Fitting a minibinder to a PDDEXK-like domain

How does a small helical protein hold on to a surface where greasy side chains lie right beside charged ones? Covering leucine, alanine and proline is generally favorable, but covering a charged group takes away its water, a cost that needs repaying with a polar partner. This site poses that problem on a putative exodeoxyribonuclease 8 PDDEXK-like domain-containing protein from Micromonospora. All structures and binding effects here are computed, and none has been measured.

The target, which may be one domain of the protein: MTTTTVLEVTEPGIHPDMPEDVYHRDPVPGGSLSSSGARKLLETCPARFDYERRNPPPSRDEFDLGKAFHTKVLGTGAETVVCDFRDWKTKPAQEAKKAAYAAGKVPLLAHQAADVDAMTDAVRSHPIAGALLSKGDVEQSLFWTDDRTGIWRRARLDLLRTDAIVDLKSCESADGEHVAKAIARYGYHAQADFYLEGARALGLGELPFLFVFVEKRPPHLIHVVQLGPDELAAGRHLNNRAIDRFAECQRTGVWPGYADDITTISLPPYALRNLEY

The 69-residue starting binder: ETKEEKREEKVDITLIKLLLNIAYDQGKIDEDEFEDLKERIKKNRKDDYESLKDLKKAILDFLKKALKS

Folding the sequences together gives this model.
């Protein structure tokens, strides 16, 4: 099968070879909601969401290590270039960094490249994570319509197996308590539900969803986790709120900002502790 | 069975099916074991265990051990 760049998506389906930049620019003519878009919509407002999908923020280099790790483990994505510097502070280092971005590559310092190699080796040698990642289709782009609201939705899966969805996460700590906090904080339970709904909608059936968490620091410990039904239901609830909001805004053409009036703000309890009585 | 118990049971079954496939693909279980475990899961029977939950836990533990061997 030859790789074909899809300019527009007008039918539900799975796109095994869609370039990442095409996916993120959203190839659905009327727009679609992604998992990260759903989170943005709820965490900000429709006006901010709509502005940023039309005016994407610039890429940030703090994500380069994670991108390089994904590319190395999955075997697809932006090529990396190793820049033999200790940091990015010197002019030659900055010039190399800019040249890499201009060439569509991910620049890494030598020690970061070593970390990516060690993280990849750790994943591949792990008895469960290694087995999970040895089979399946990488970087699959899914597009479907939401039965309840009629909106278009999209997802890009790190790894789609016939028997599972697997998602790679780099982290500072992979212990269970830190993982649970990260999932709740960043909405990974909503991501898991979103992807599972896409798989069901496209006829892939009921699949387990597994996160592979890999620590960024040596010895790069790994924690393979799944979510229970309550956690997935909580993610489902968040997704439905975002889906309803997106559908309403799309139907009306109105993407509201924040309140048009004066708001009285309440602070979290910890910020008021000096007023204790 | 409650709605919560049904949802928990569904998650257990999908994980068991995944690990069963991996263990078979890696040669950690043979075809007779693979087909036997598939059939026990499909029939949803407890056989010699006190509950279906106990059977599924035993199968899961067996597969996890096999994959680590």
């Amino acid at each position: 099968m030859t790789t074909t760049t899809v300019l527009e998506v007008t039918e539900p389906g799975i796109h095994p070879d869609m370039p990442e930049d095409v996916y993120h620019r959203d190839p659905v003519p009327g727009g679609s909601l992604s998992s990260s878009g759903a989170r943005k919509l709820l965490e900000t407002c429709p006006a901010r969401f709509d502005y940023e999908r039309r005016n994407p923020p610039p890429s940030r280099d703090e994500f380069d290590l994670g991108k390089a790790f994904h590319t190395k483990v999955l075997g697809t994505g932006a090529e990396t270039v190793v820049c033999d510097f200790r940091d990015w502070k010197t002019k030659p280092a900055q010039e190399a960094k800019k040249a890499a971005y201009a060439a569509g590559k991910v620049p890494l310092l030598a020690h970061q490249a070593a970390d990516v190699d060690a993280m990849t080796d750790a994943v591949r040698s792990h008895p469960i994570a290694g087995a999970l990642l040895s089979k399946g289709d990488v970087e699959q782009s899914l597009f479907w319509t939401d039965d309840r609201t009629g909106i278009w939705r999209r997802a890009r899966l790190d790894l789609l197996r016939t028997d599972a969805i697997v998602d790679l996460k780099s982290c500072e700590s992979a212990d269970g308590e830190h993982v649970a906090k990260a999932i709740a904080r960043y909405g990974y339970h909503a991501q898991a539900d979103f992807y599972l709904e896409g798989a069901r909608a496209l006829g892939l059936g009921e699949l387990p969803f597994l996160f592979v968490f890999v620590e960024k620091r040596p010895p790069h410990l790994i924690h393979v986790v799944q979510l229970g039904p309550d956690e997935l239901a909580a993610g489902r609830h968040l997704n439905n709120r975002a889906i309803d909001r997106f559908a309403e805004c799309q139907r009306t053409g109105v993407w509201p900002g924040y309140a048009d009036d004066i708001t009285t703000i309440s602070l979290p309890p910890y910020a008021l502790r000096n007023l204790e009585y | 069975e409650t709605k919560e118990e049904k949802r928990e049971e569904k998650v257990d079954i999908t994980l068991i099916k995944l690990l069963l496939n991996i263990a078979y693909d890696q040669g950690k279980i043979d075809e007779d074991e693979f087909e036997d475990l598939k059939e026990r899961i499909k029939k949803n029977r407890k056989d010699d265990y006190e509950s279906l939950k106990d059977l599924k836990k035993a199968i899961l533990d067996f597969l996890k051990k096999a994959l680590k061997s």

The binder lays its first helix across the site, from the target's Pro229, past Pro208 and Leu132, to Lys135, with a little contact from its third helix. Each round edits the working design, meaning the best binder so far, and is judged against it.

What happens with Asp25 to Tyr and Gln26 to Val together? In the binder's first helix, Asp25 forms a salt bridge with the target's Lys135, and Gln26 rests against the target's Ala131. The variant is predicted to bind worse, and both edits are dropped. It has no reliable placement on the target. Losing polar groups here may matter, but the two edits cannot be judged separately.

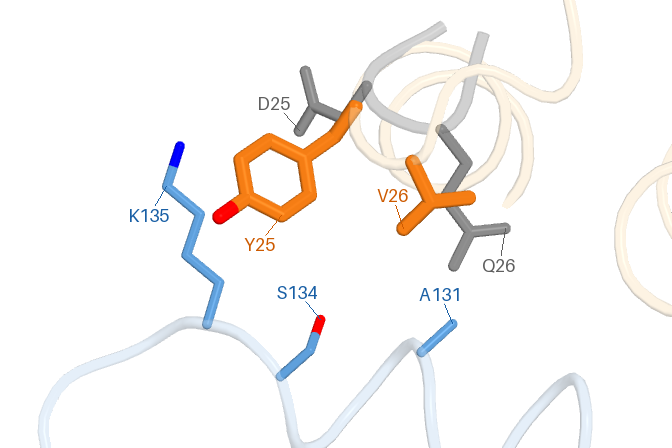
Asp25 to Tyr and Gln26 to Val near target Ala131, Ser134 and Lys135, with old side chains gray, new ones orange and target residues blue. Each close-up shows one of several predicted models, with close polar atoms joined by dashes; some don't hold up in repeat predictions, and the text doesn't count them.

How does Thr14 to Leu fare? Thr14, in the first helix, lies against the target's Pro208. Predicted binding is far better, and Leu14 enters the working design. It keeps the proline contact and also reaches the target's Glu206. Leucine probably covers more nonpolar surface, including the carbon stem of that glutamate, and it suits a helix better than threonine does.

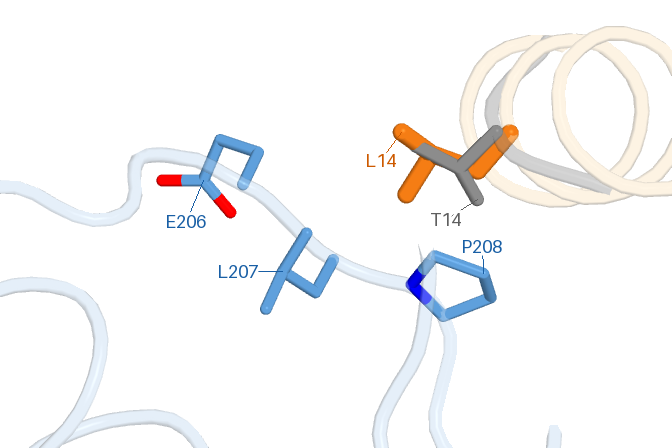
Thr14 to Leu beside target Glu206, Leu207 and Pro208.

What follows from Glu8 to Ala? Glu8, early in the first helix, leans on the target's Pro229. Predicted binding is about the same, so Glu8 stays. Alanine only grazes the proline, and a salt bridge from the binder's Arg7 to the target's Asp230 disappears. Neither contact seems to contribute much.

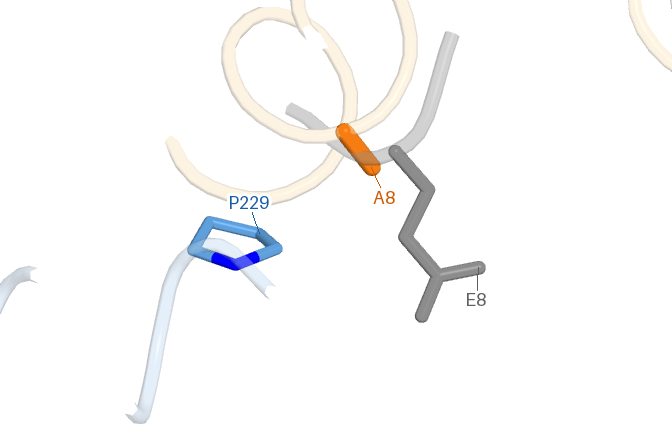
Glu8 to Ala beside target Pro229.

What does Asp25 to Glu do? The aspartate pairs with the target's Lys135, and the edit keeps its charge while adding one carbon. This variant is predicted to bind better and becomes the working design. Glu25 bridges to the target's Arg161 instead, although it also sits near the like charge of the target's Asp163. Elsewhere, the binder's Asn21 settles against Asp163, its Ile22 meets the target's Ala131, and its Gln26 gains a hydrogen bond to the target's Ser134. The longer reach may let this stretch of helix seat more closely.

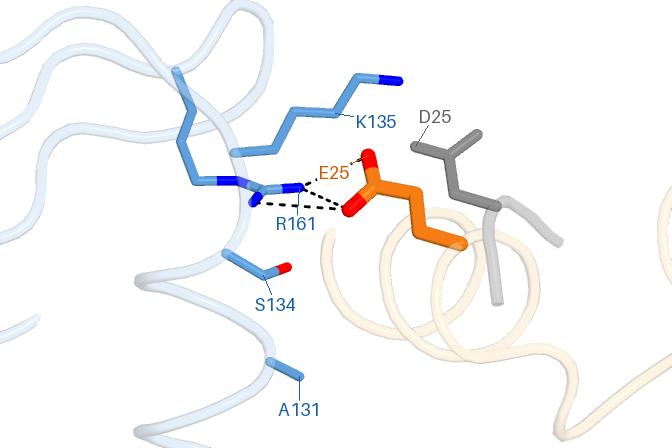
Asp25 to Glu with target Ala131, Ser134, Lys135 and Arg161.

How about reversing a charge with Glu8 to Lys? In the present working design, Glu8 has no lasting contact with the target. The prediction hardly moves, and the edit is set aside. Lysine just brushes the target's Pro229, so its charge probably faces mostly water.

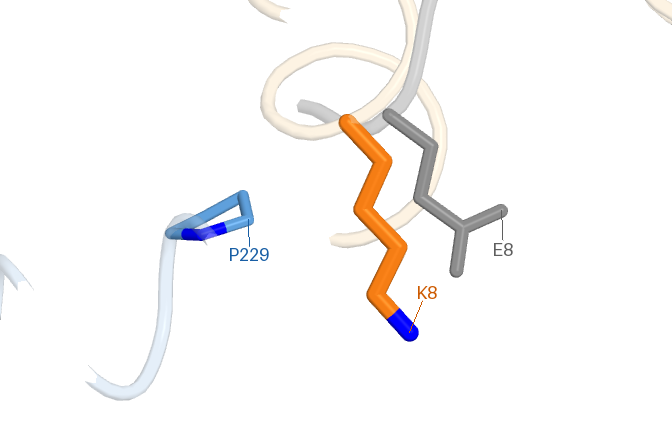
Glu8 to Lys near target Pro229.

What comes of Ile22 to Trp? The binder's Ile22 nestles against Ala131 and Leu132 on a target helix. The tryptophan variant is predicted to bind far worse, and Ile22 remains. No dependable binding position emerges. A plausible reading is that the broad double ring cannot fit where isoleucine does.

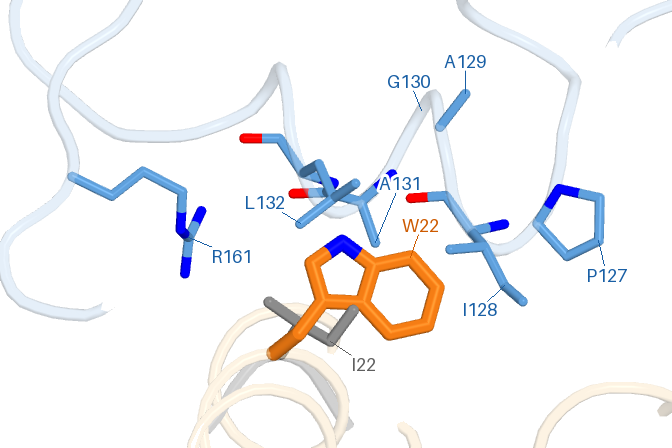
Ile22 to Trp, overlaid on the working design's pose, with target Ile128, Ala131, Leu132 and Arg161.

What is the effect of Leu18 to Tyr? The binder's Leu18 sits at the center of the interface, among the target's Leu132, Asp163, Ala164, Pro208 and Leu210. Predicted binding becomes far worse, so leucine is retained. The variant's placement is uncertain. A rigid ring tipped with a hydroxyl probably fits this mostly nonpolar hollow poorly.

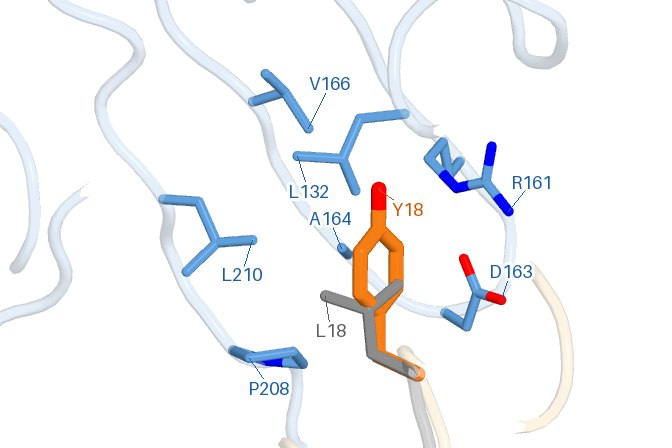
Leu18 to Tyr, overlaid on the working design's pose, with target Leu132, Asp163, Ala164, Pro208 and Leu210.

Where does Asn21 to Tyr lead? The binder's Asn21 lies against the target's Asp163 and hydrogen-bonds to it. The edit is predicted to make binding worse and is not kept. The binder adopts a different pose, in which Tyr21 only skims the target's Pro229. A short amide can probably satisfy the aspartate at close range in a way that a long aromatic side chain cannot.

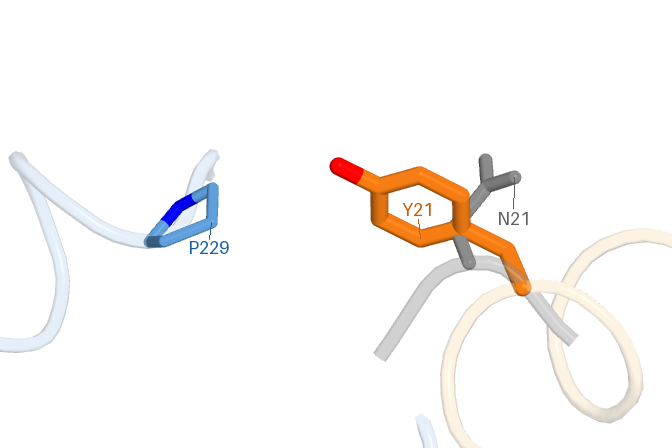
Asn21 to Tyr near target Pro229, with the old binder overlaid on the new pose.

What about Val11 to Gln together with Asp12 to Gln? In the first helix, Val11 touches the target's Pro229, while Asp12 has no stable partner on the target. The pair is predicted to bind better, and both edits are carried forward. Gln11 lies against the target's Gln226 and hydrogen-bonds to the backbone of its Leu227, whereas Gln12 makes no regular contact. That bond is an attractive explanation, since exposed loop backbone offers polar partners that valine cannot use. Still, neither edit is tested alone, and Gln12 could help through charge or helix stability.

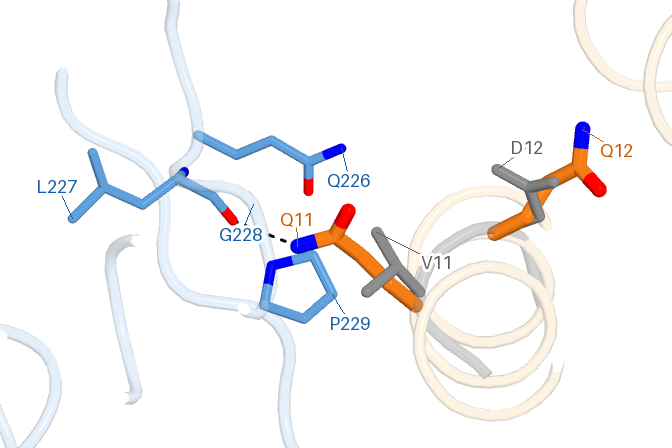
Val11 to Gln and Asp12 to Gln with target Gln226, Leu227, Gly228 and Pro229.

How does Glu8 to Lys behave in this new setting? The binder's Glu8 now rests on the target's Pro229 again. Predicted binding is essentially unchanged, and Glu8 stays. Lysine makes the same contact. Given the alanine result too, this position appears indifferent to both charge and length.

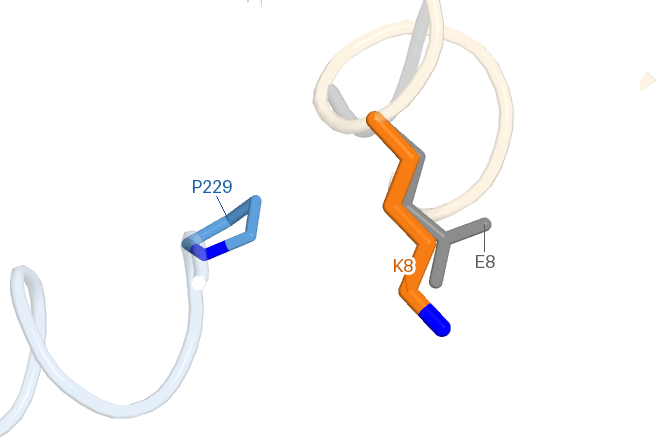
Glu8 to Lys against target Pro229.

What results from Gln26 to Met? The binder's Gln26 touches the target's Ala131 and hydrogen-bonds to its Ser134. With methionine, the design is predicted to bind far worse, so glutamine is kept. Met26 still meets Ala131 but loses the hydrogen bond, and a new salt bridge from the binder's Glu25 to the target's Lys135 does not compensate. Because the side chains are similar in size, the amide is probably what matters. The earlier valine variant also lacked it.

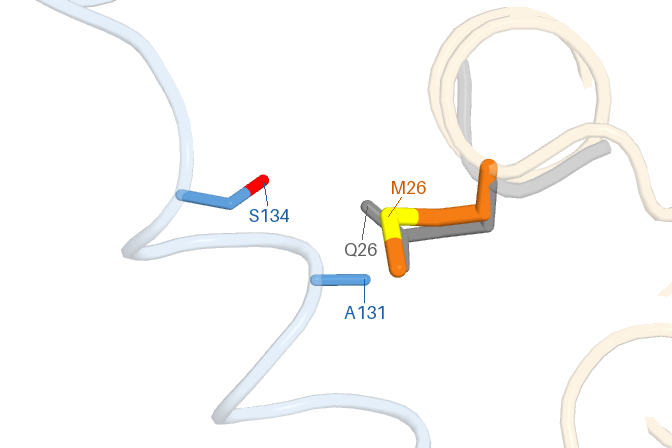
Gln26 to Met beside target Ala131 and Ser134.

What happens when Leu14 to Ile is combined with Ile22 to Val? The binder's Leu14 covers the target's Glu206 and Pro208, and its Ile22 covers Ala131 and Leu132. The prediction is for far worse binding, and neither edit is adopted. Ile14 keeps only Pro208, Val22 keeps only Ala131, and the binder's Lys10 loses its packing and salt bridge with Glu206. Thinner packing at both spots is a likely cause, though this round cannot divide the effect between them.

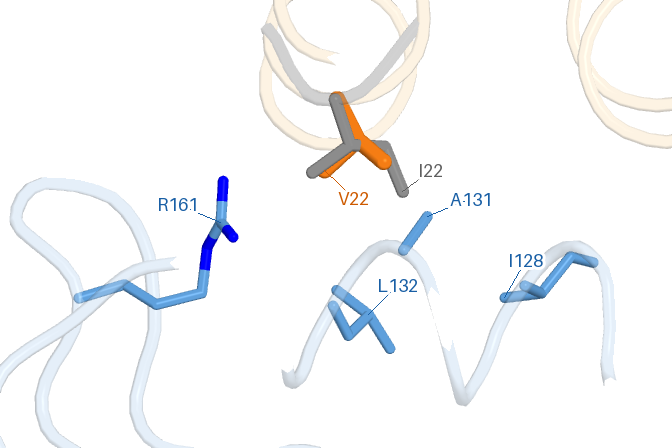
Ile22 to Val with target Ile128, Ala131, Leu132 and Arg161.

What does Lys10 to Glu change? Lys10, in the first helix, lies along the target's Glu206 and forms a salt bridge with it. The variant is predicted to bind about as well as before, and Lys10 remains. Glu10 has no persistent target contact. The bridge is probably worth little, as is common for ion pairs exposed to water.

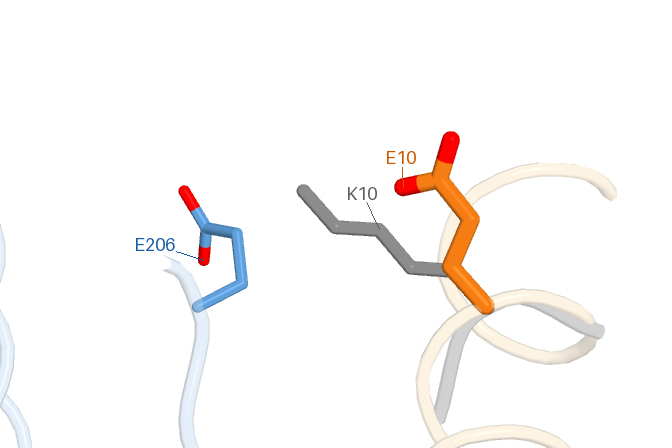
Lys10 to Glu near target Glu206.

How do Leu18 to Phe and Lys68 to Gly fare together? The binder's Leu18 fills the hollow around the target's Leu132 and Leu210, and Lys68, in the third helix, touches the target's Pro127. This variant is predicted to bind far worse and is discarded. It finds no convincing pose. As with tyrosine, a ring may be the wrong shape at position 18, but glycine could also loosen the third helix, so the cause stays open.

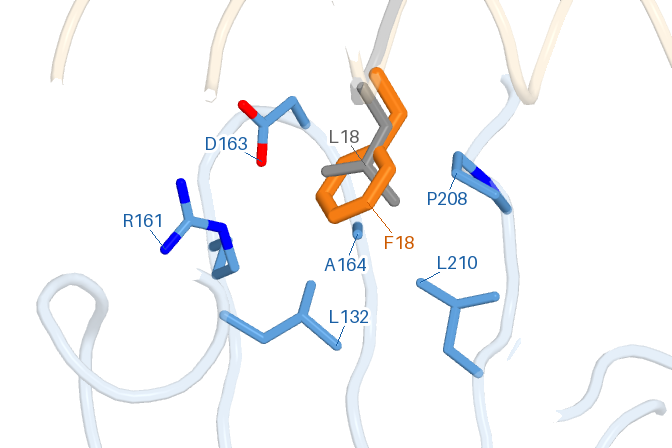
Leu18 to Phe with target Leu132, Asp163, Ala164, Pro208 and Leu210.

What follows from Ile22 to Gln? The binder's Ile22 presents pure hydrocarbon to the target's Ala131 and Leu132. Far worse binding is predicted, and isoleucine stays. The variant cannot be placed with confidence. An amide probably suits this greasy patch poorly, and the tryptophan and valine variants suggest that size matters as well.

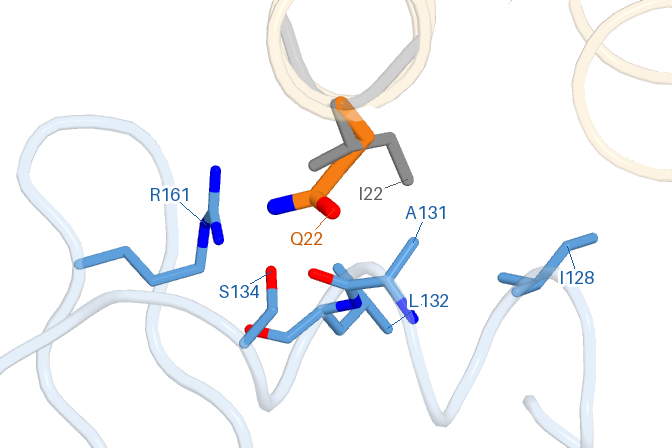
Ile22 to Gln, overlaid on the working design's pose, with target Ile128, Ala131, Leu132 and Ser134.

What does Leu14 to Ile do alone? The binder's Leu14 spans the target's Glu206 and Pro208. The isomer is predicted to bind worse, so Leu14 is kept. Ile14 touches only Pro208, and the binder's Lys10 loses its bridge to Glu206. Since that bridge seemed dispensable, shape is the likelier cause: isoleucine, like threonine, branches next to the backbone and falls short of Glu206. The drop is smaller than when Val22 accompanied it, suggesting that valine carries its own cost.

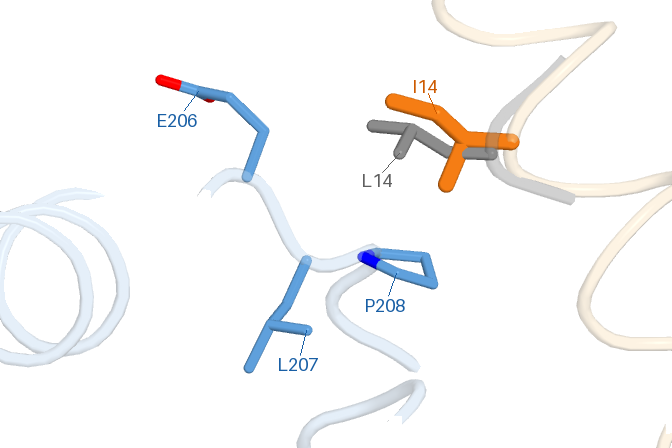
Leu14 to Ile beside target Glu206, Leu207 and Pro208.

The best design overall carries Val11 to Gln, Asp12 to Gln, Thr14 to Leu and Asp25 to Glu. It is predicted to bind far better than the start, with a confidently modelled interface.

Its sequence: ETKEEKREEKQQILLIKLLLNIAYEQGKIDEDEFEDLKERIKKNRKDDYESLKDLKKAILDFLKKALKS

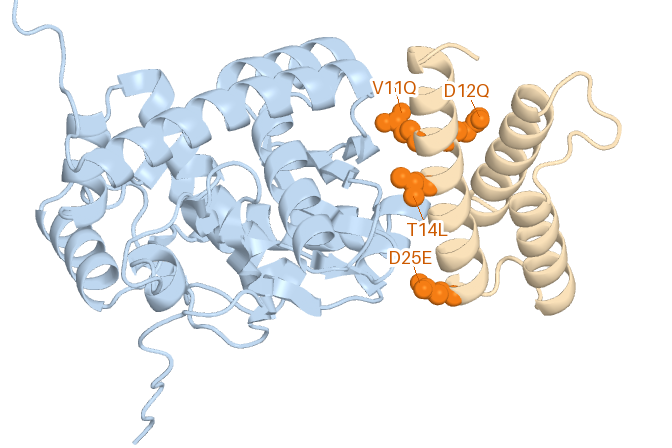
The whole final complex, with the target pale blue, the binder pale orange and side chains that differ from the start as orange spheres.

On this target, the predictions favor a helix with a closely fitted aliphatic center: Leu14 over the target's Glu206 and Pro208, Leu18 in the hollow by its Leu132 and Leu210, and Ile22 against its Ala131 and Leu132. Around that center they favor polar side chains of suitable reach, namely Asn21 for the target's Asp163, Glu25 for its Arg161 and Gln26 for its Ser134. Gln11, which reaches the backbone of the target's Leu227, is favored in company with Gln12.

Binder positions 8 and 10 tolerate charge reversal with little predicted effect. The predictions argue against aromatic rings at 18, 21 and 22, branching next to the backbone at 14, a polar or probably a smaller residue at 22, and giving up the amide at 26.